The target was HpaR, the homoprotocatechuate degradation operon regulator from Emcibacteraceae.

Target sequence: MEEFNRSLPMRLLRAREVYLKLFRPIFTTHEITEQQWRVLRALRDEGEQSGQTLSKKCIISGPSLSRIISLLNKKKYITRRIQPDDQRYMLIALSDEGRALCDRIAPLIDAKYRELKGIITESETDQLHGLLDKIIAHDE

Starting nanobody, numbered sequentially along the chain: QVQLQESGGGLVQAGGSLRLSCVASGRISGIYYSVWFRQAPGKERKFVAAIDDGGTEYAESVKGRFTISRDNAKNTVHLQMNSLKPEDTAVYYCHSQVDSDFRFYWGKGTQVTVSS

Here is the predicted structure of the unmutated complex.
């Protein structure tokens, strides 16, 4: 059994926290959380989708995502409509206001990623993605 | 099995009030998002009001006259309808998410008839 500080899950968690620390002031300034950003980002990049699909893609529990959707709707960043070909589901989309927010945040996030690129090279980043992809594919 | 059951409809004179209820039963974990729709004869189903943790929304035609509320302890959503008009005559349906799987269910509807 690996030592606690050398266990891969703990190392991944600590590495992720490095990124979140850099992004957190951006989220605070724009009055959103990191989970809310994941939802907005998924809608921006992949378009209109159901809450069930968002929950899986964003790795956010159903109850938590329901609260996030309610808050983002109140802030006018998303819209909801009945799925026309299966009325058991509601489709969620980014509103014009939500898209404008994402456009303001995206360059700030990009600047933080550039700051972190000084830590590991582009080649090392590609290798890391490859290793992570192998692990993630095992969940399939 | 999840079921939604509306009640409280009926015949009422213009200017009167009715209180609709929608009770969820079966395998549910709470009421996350609820919408009232209505459908007049020969017309499309139209949005009336909605409620979730973020608050309430109303169609402009009912704002100030209708109030949506919920009681999660009883798995019930209410629609208080005041100052009723003949134009409010319709079958009223609730449409609710009652689990964390984002699955929505329809009630069978309750008739509201407003006479002049």
């Amino acid at each position: 059994m690996e030592e606690f500080n050398r266990s891969l899950p703990m190392r991944l968690l600590r590495a992720r926290e490095v990124y979140l620390k850099l992004f957190r002031p951006i989220f605070t300034t724009h009055e959103i959380t990191e989970q809310q950003w994941r939802v907005l980002r998924a809608l921006r990049d992949e378009g209109e989708q159901s809450g069930q699909t968002l929950s899986k893609k964003c790795i956010i529990s159903g109850p938590s995502l329901s609260r996030i959707i309610s808050l983002l709707n109140k802030k006018k960043y998303i819209t909801r409509r009945i799925q026309p070909d299966d009325q058991r589901y509601m489709l969620i989309a980014l509103s014009d206001e939500g898209r404008a927010l994402c456009d303001r945040i995206a360059p700030l996030i990009d600047a933080k990623y550039r700051e972190l690129k000084g830590i590991i090279t582009e080649s090392e980043t590609d290798q890391l993605h490859g290793l992570l992809d192998k692990i993630i594919a095992h969940d399939e | 099995q999840v079921q939604l059951q509306e009640s409280g409809g009926g015949l009422v004179q213009a200017g009167g009030s009715l209180r609709l209820s929608c009770v969820a039963s079966g395998r549910i974990s709470g009421i996350y998002y609820s919408v009232w729709f209505r459908q007049a004869p020969g017309k499309e189903r139209k949005f009336v009001a909605a409620i979730d943790d973020g608050g309430t929304e109303y169609a402009e035609s009912v704002k100030g006259r209708f109030t949506i509320s919920r009681d999660n302890a009883k798995n019930t959503v209410h629609l208080q309808m005041n100052s009723l008009k003949p134009e409010d005559t319709a079958v009223y349906y609730c449409h609710s998410q009652v689990d964390s799987d984002f699955r929505f269910y329809w009630g069978k509807g309750t008739q509201v008839t407003v006479s002049s």

All complexes described here were modeled, and every binding outcome is a prediction drawn from those models, not a measurement.

Round 1 applied Y33F/F104Y to the starting design, the first parent. The binder's Y33, in CDR1, lay against target R80 and M90. Its F104, in CDR3, made a backbone-to-backbone hydrogen bond with target R88 and rested on R88, Y89 and M90. Predicted binding was essentially unchanged, and the parent stayed. Both new rings kept the old contacts, and framework R45 gained a hydrogen bond to target Q87. Neither hydroxyl appeared to matter much, although opposing effects could have canceled.

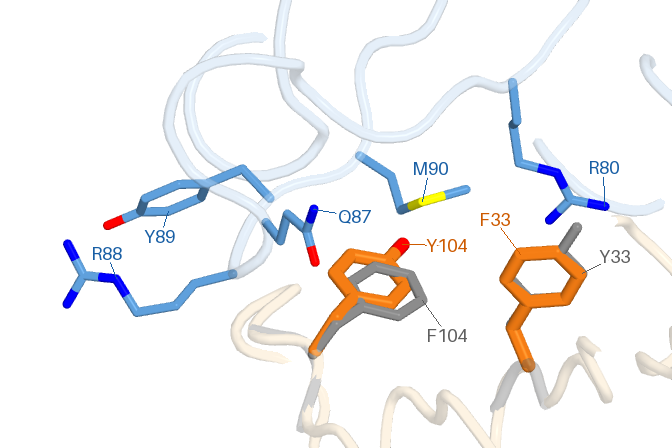
Y33F/F104Y beside target R80, Q87, R88, Y89 and M90, with old side chains in gray, new ones in orange and target residues in blue. Only one of the repeated predictions is pictured each time, with dashes for its possible hydrogen bonds; the text follows the consensus of the predictions, so the two can differ.

Round 2 tried Y33Q alone, replacing the ring that touched target R80 and M90 with a flexible amide. The variant scored far below the parent and was dropped. The model could not place it reliably, so there were no new contacts to read. An aromatic face can cover both an arginine and a methionine, and glutamine probably offered too little flat surface to do so.

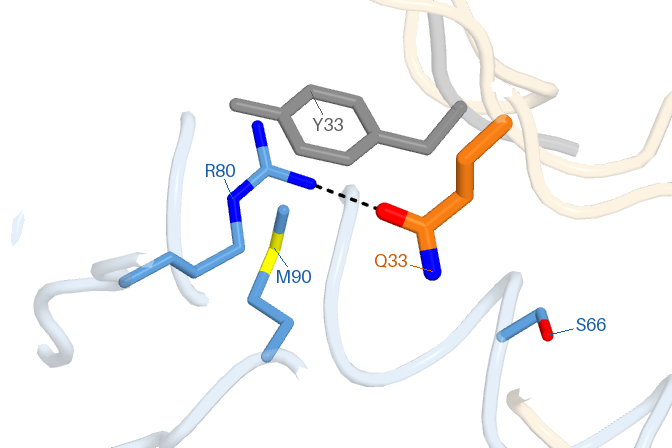
Y33Q with target S66, R80 and M90.

Round 3 combined G54E/H95L. In CDR2, G54 only grazed target S70 and K74. In CDR3, H95 leaned on target I82 and hydrogen-bonded to the backbone of Q87. Predicted binding was improved, and this design became the parent. E54 reached across target S70, L71 and K74, while L95 kept the I82 contact without the hydrogen bond. Framework R45 now bonded to target Q87, and W106 shifted its bond from that residue's side chain to its backbone. A leucine beside an isoleucine and an acid near a lysine were both plausible gains, but the round did not separate them.

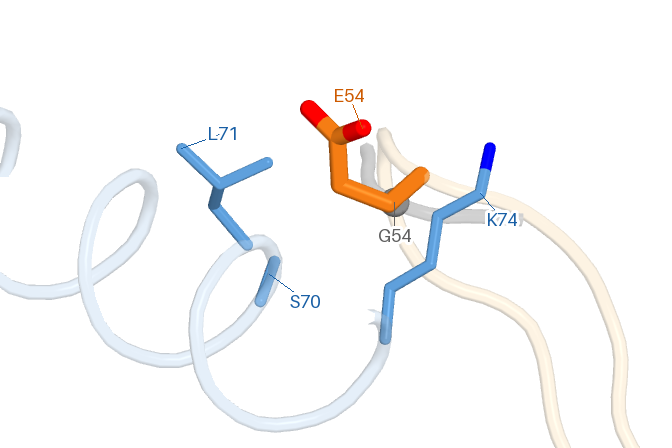
G54E with target S70, L71 and K74.

Round 4 tested Y33F by itself, removing only the hydroxyl from the ring next to target R80 and M90. It scored level with the parent, which was retained. F33 touched the same residues. Together with the glutamine result, this suggested that the ring did the work and the hydroxyl was dispensable.

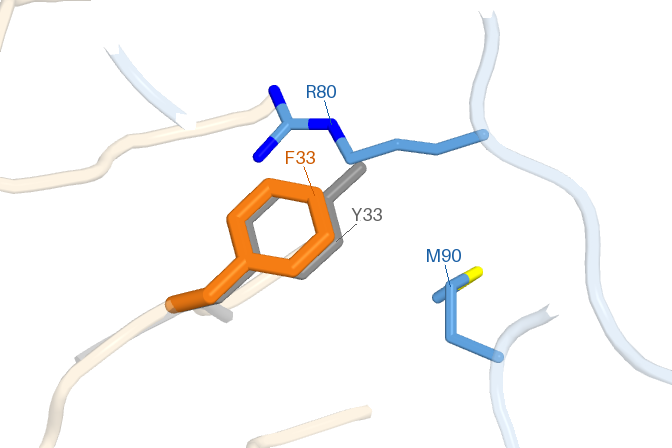
Y33F with target R80 and M90.

In round 5 the swap was F102H. This CDR3 phenylalanine sat among target G51, G62, L65, S66 and I69. Predicted binding was sharply reduced, and the swap was discarded. No trustworthy pose emerged. Glycines leave room for a ring to come close, and leucine and isoleucine offer it a greasy surface, so the smaller, more polar histidine was probably a poor match.

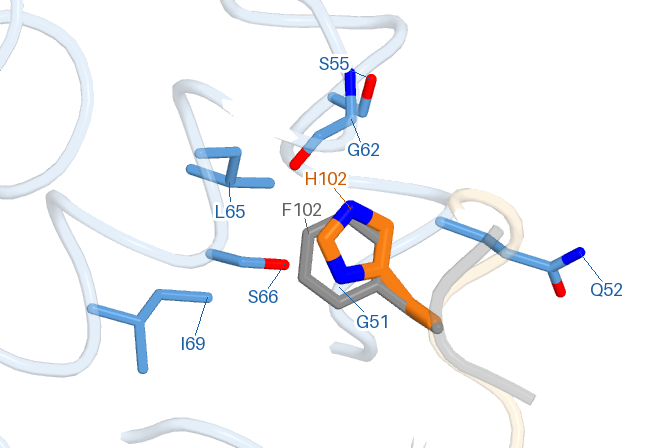
F102H with target G51, G62, L65, S66 and I69.

Round 6 paired Y32R/R103L. The CDR1 residue Y32 rested on target S66, and the CDR3 residue R103 lay along target R88, bringing like charges together. The pair left predicted binding about where it was and was not carried forward. L103 touched target R88 and Y89 with no charge conflict, but R32 merely brushed P63 and S66, and the binder's Q97 lost its hydrogen bond to S66. Relief at one site may have offset a loss at the other, or neither may have counted for much.

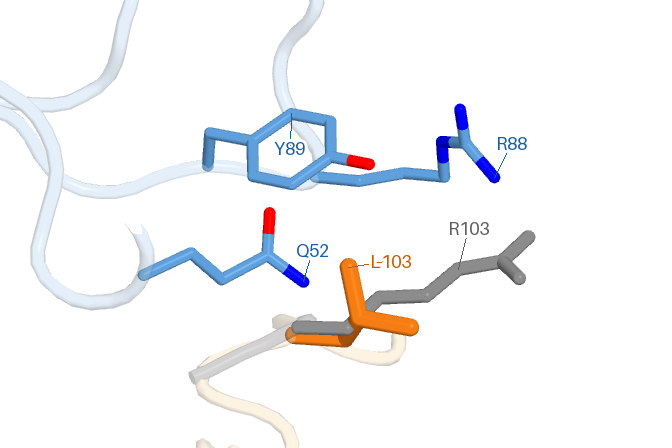
R103L with target Q52, R88 and Y89.

Round 7 made Y33F/E54D, altering the ring on target R80 and M90 and shortening the acid that spanned target S70, L71 and K74. The design scored below the parent and was set aside. F33 held its contacts. D54 stayed against S70 and L71 and hydrogen-bonded to S70 and the L71 backbone, while its own backbone bonded to S70 and K74. The binder's Y32 also reached target P63. Because Y33F alone had been neutral in this parent, E54D was the likelier cause. The contacts did not explain the drop, and added hydrogen bonds were no guarantee of a better prediction.

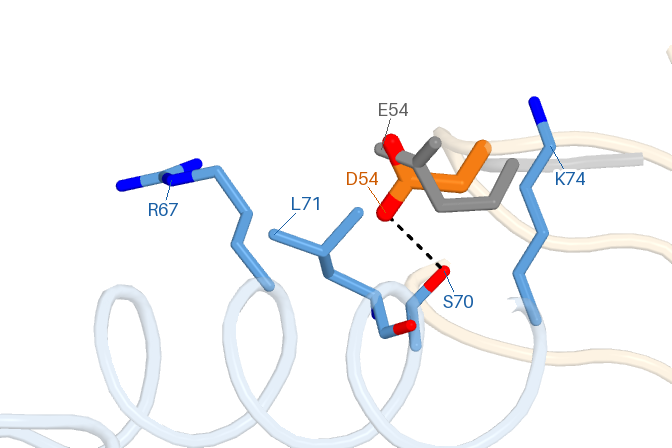
E54D with target R67, S70, L71 and K74.

Round 8 introduced F102Y, adding a hydroxyl to the ring seated against target G51, G62, L65, S66 and I69. Predicted binding was reduced, so phenylalanine stayed. Y102 retained G51, L65 and S66 but lost G62 and I69. The binder's S100 also left target G62, while Y32 picked up P63. The hydroxyl may have been hard to accommodate in this largely nonpolar site, nudging the loop out of position.

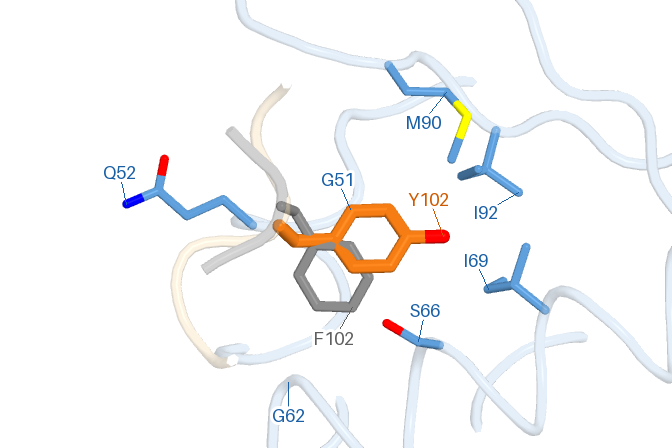
F102Y with target G51, Q52, G62, S66 and I69.

Round 9 changed CDR2 with E54W/E57N. E54 had lain over target S70, L71 and K74, and E57 had hydrogen-bonded to target N73. This variant scored well below the parent and went no further. W54 covered the same residues as the glutamate, whereas N57 had no persistent partner on the target. Asparagine may have been too short to reach N73, but the bulky tryptophan or the removal of both negative charges could also have been responsible.

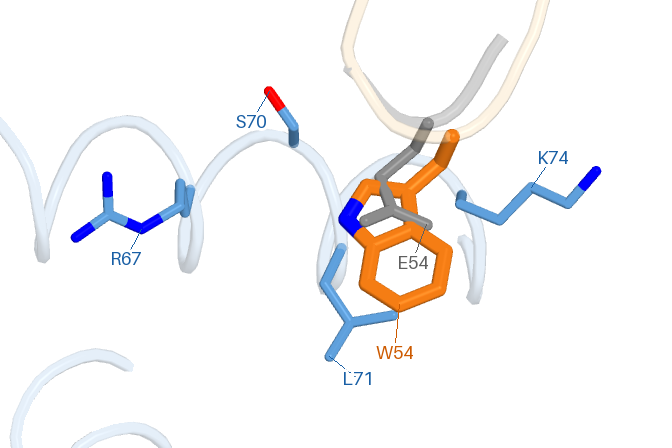
E54W with target R67, S70, L71 and K74.

Round 10 tried Y33W/F102M, enlarging the ring on target R80 and M90 and replacing the one among target G51, G62, L65, S66 and I69. Predicted binding was reduced, and neither swap was kept. W33 preserved its contacts. M102 touched target G51, Q52, G62 and L65 but no longer S66 or I69, and the binder's S100 again lost G62. A flexible nonpolar chain seemed to fill the site less well than a phenyl ring, although W33 could have shared the cost.

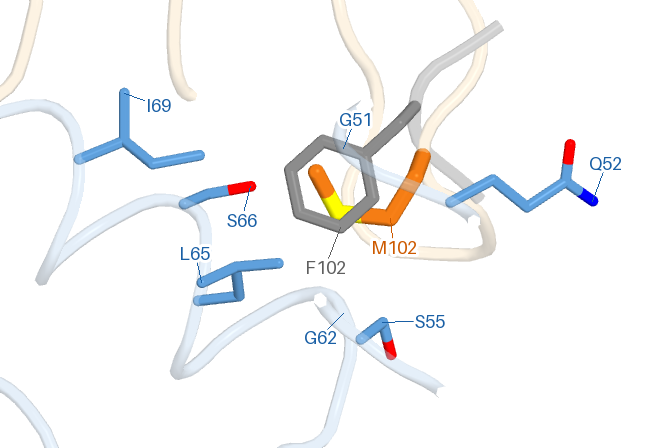
F102M with target G51, Q52, G62, L65, S66 and I69.

Round 11 applied E54G/F104Y. The first swap restored the original glycine where glutamate had touched target S70, L71 and K74. The second added a hydroxyl to the ring on target R88, Y89 and M90, whose backbone was bonded to R88. The design scored above the parent and replaced it. G54 made only glancing contact with S70 and K74, and Y104 reproduced the phenylalanine's contacts, so the contacts gave no clear reason for the gain. Neither swap was isolated. E54 was evidently unnecessary here, and H95L was now all that remained from round 3.

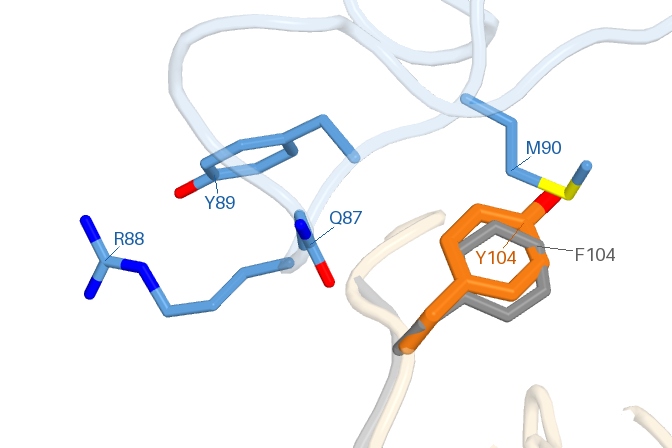
F104Y with target Q87, R88, Y89 and M90.

Round 12 tested L95Y/F102T. In the current parent, L95 only skimmed target I82, Q87 and M90, while F102 touched target G51, Q52, G62, L65, S66 and I69. Predicted binding was reduced, leaving the parent in place. Y95 settled against I82 and M90 and hydrogen-bonded to the Q87 backbone, and framework W106 moved its bond back to the Q87 side chain. T102 reached only G51 and G62. The binder's S100 lost target G62, and Y32 gained P63. The shrunken footprint at position 102 was the likelier cause, given the earlier swaps there, but Y95 was not tested alone.

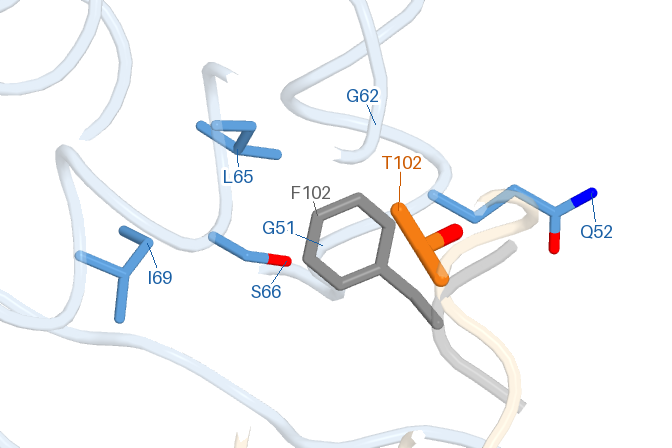
F102T with target G51, Q52, G62, L65, S66 and I69.

Round 13 made the single CDR3 swap D101N, at a residue whose backbone hydrogen-bonded to target Q52. Predicted binding was improved, and the variant became the parent. N101 made the same backbone bond and nothing new. Since asparagine is nearly the same shape as aspartate, the benefit may have come from removing the charge or from a subtle change in the loop, though the contacts could not show this.

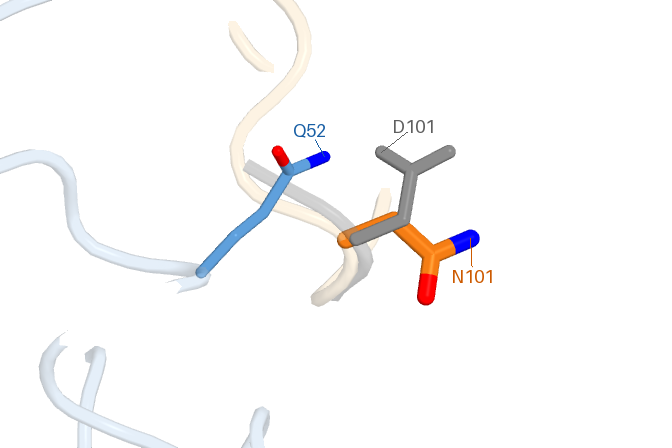
D101N with target Q52.

Round 14 combined N101Q/Y104K. N101 held the backbone bond to target Q52, and Y104 lay on target R88, Y89 and M90 with its backbone paired to R88. The result scored far below the parent and was dropped. Q101 lost its bond and made only fleeting contact with Q52 and Y89. K104 kept the R88 backbone pairing, touched Q87, Y89 and M90, formed a salt bridge with target D85 and bonded to the Q83 backbone. The binder's Y33 and R45 gained target I82 and P84, respectively, but W106 lost both I82 and its bond to the Q87 backbone. The new polar links apparently could not make up for the missing ring, the lost Q52 bond or the disturbance around W106.

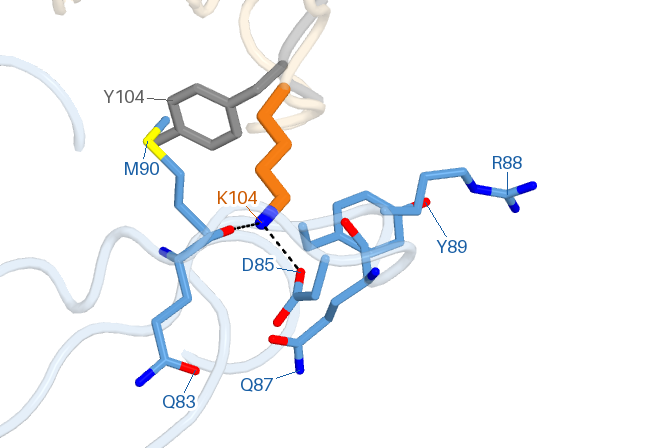
Y104K with target Q83, D85, Q87, R88, Y89 and M90.

Round 15 tried E57Y/Y104Q, replacing the glutamate bonded to target N73 and the ring on target R88, Y89 and M90. Predicted binding was greatly reduced, and the parent stood. Y57 only brushed target S70, N73 and K74. Q104 kept the R88 backbone pairing, touched R88 and Y89 and added a bond to the Q87 backbone, but it lost M90. The binder's F102 also slipped from target I69, and W106 no longer rested on Q87. Either swap could have done the damage, as the N73 bond and the ring at 104 had each also been missing from an earlier design that fell steeply.

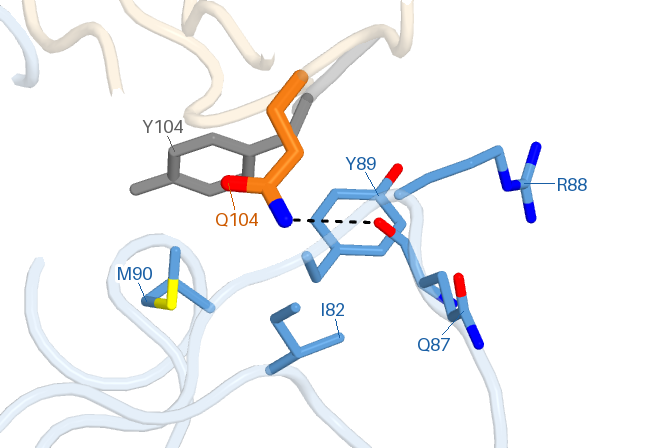
Y104Q with target I82, Q87, R88, Y89 and M90.

The best design was the one from round 13, carrying H95L/D101N/F104Y. It scored far above the start, and its modeled interface was of moderate confidence.

Final sequence: QVQLQESGGGLVQAGGSLRLSCVASGRISGIYYSVWFRQAPGKERKFVAAIDDGGTEYAESVKGRFTISRDNAKNTVHLQMNSLKPEDTAVYYCLSQVDSNFRYYWGKGTQVTVSS

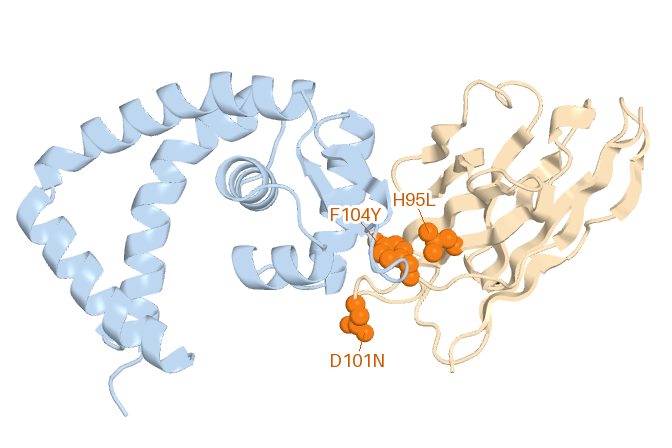
The final complex, with the target in pale blue, the binder in pale orange and the side chains that differ from the start as orange spheres.

Against this target, the predictions favored well-fitted aromatic rings. The clearest preference was for phenylalanine at binder position 102, against target G51, Q52, G62, L65, S66 and I69. Histidine and tyrosine each scored lower there, as did the paired designs containing methionine or threonine. Position 33 accepted tyrosine or phenylalanine over target R80 and M90, but not glutamine. Position 104 suited the same two rings, lying on target R88, Y89 and M90 with its backbone paired to R88.

Around those rings, the predictions preferred asparagine to aspartate at 101, with the backbone bond to target Q52 intact. The best design also had leucine at 95, glycine at 54 and a glutamate at 57 that reached target N73, although none was tested alone. The binder's D52 salt bridge to target R80, the Q97 bond to target S66, and the framework contacts of F37 with target I82 and W106 with I82 and Q87 completed the main interface, but these positions were never varied. The predictions argued against trading a ring for a polar side chain, even one that added a hydrogen bond or salt bridge, and, less firmly, against aspartate at 54 or giving up the bond to target N73.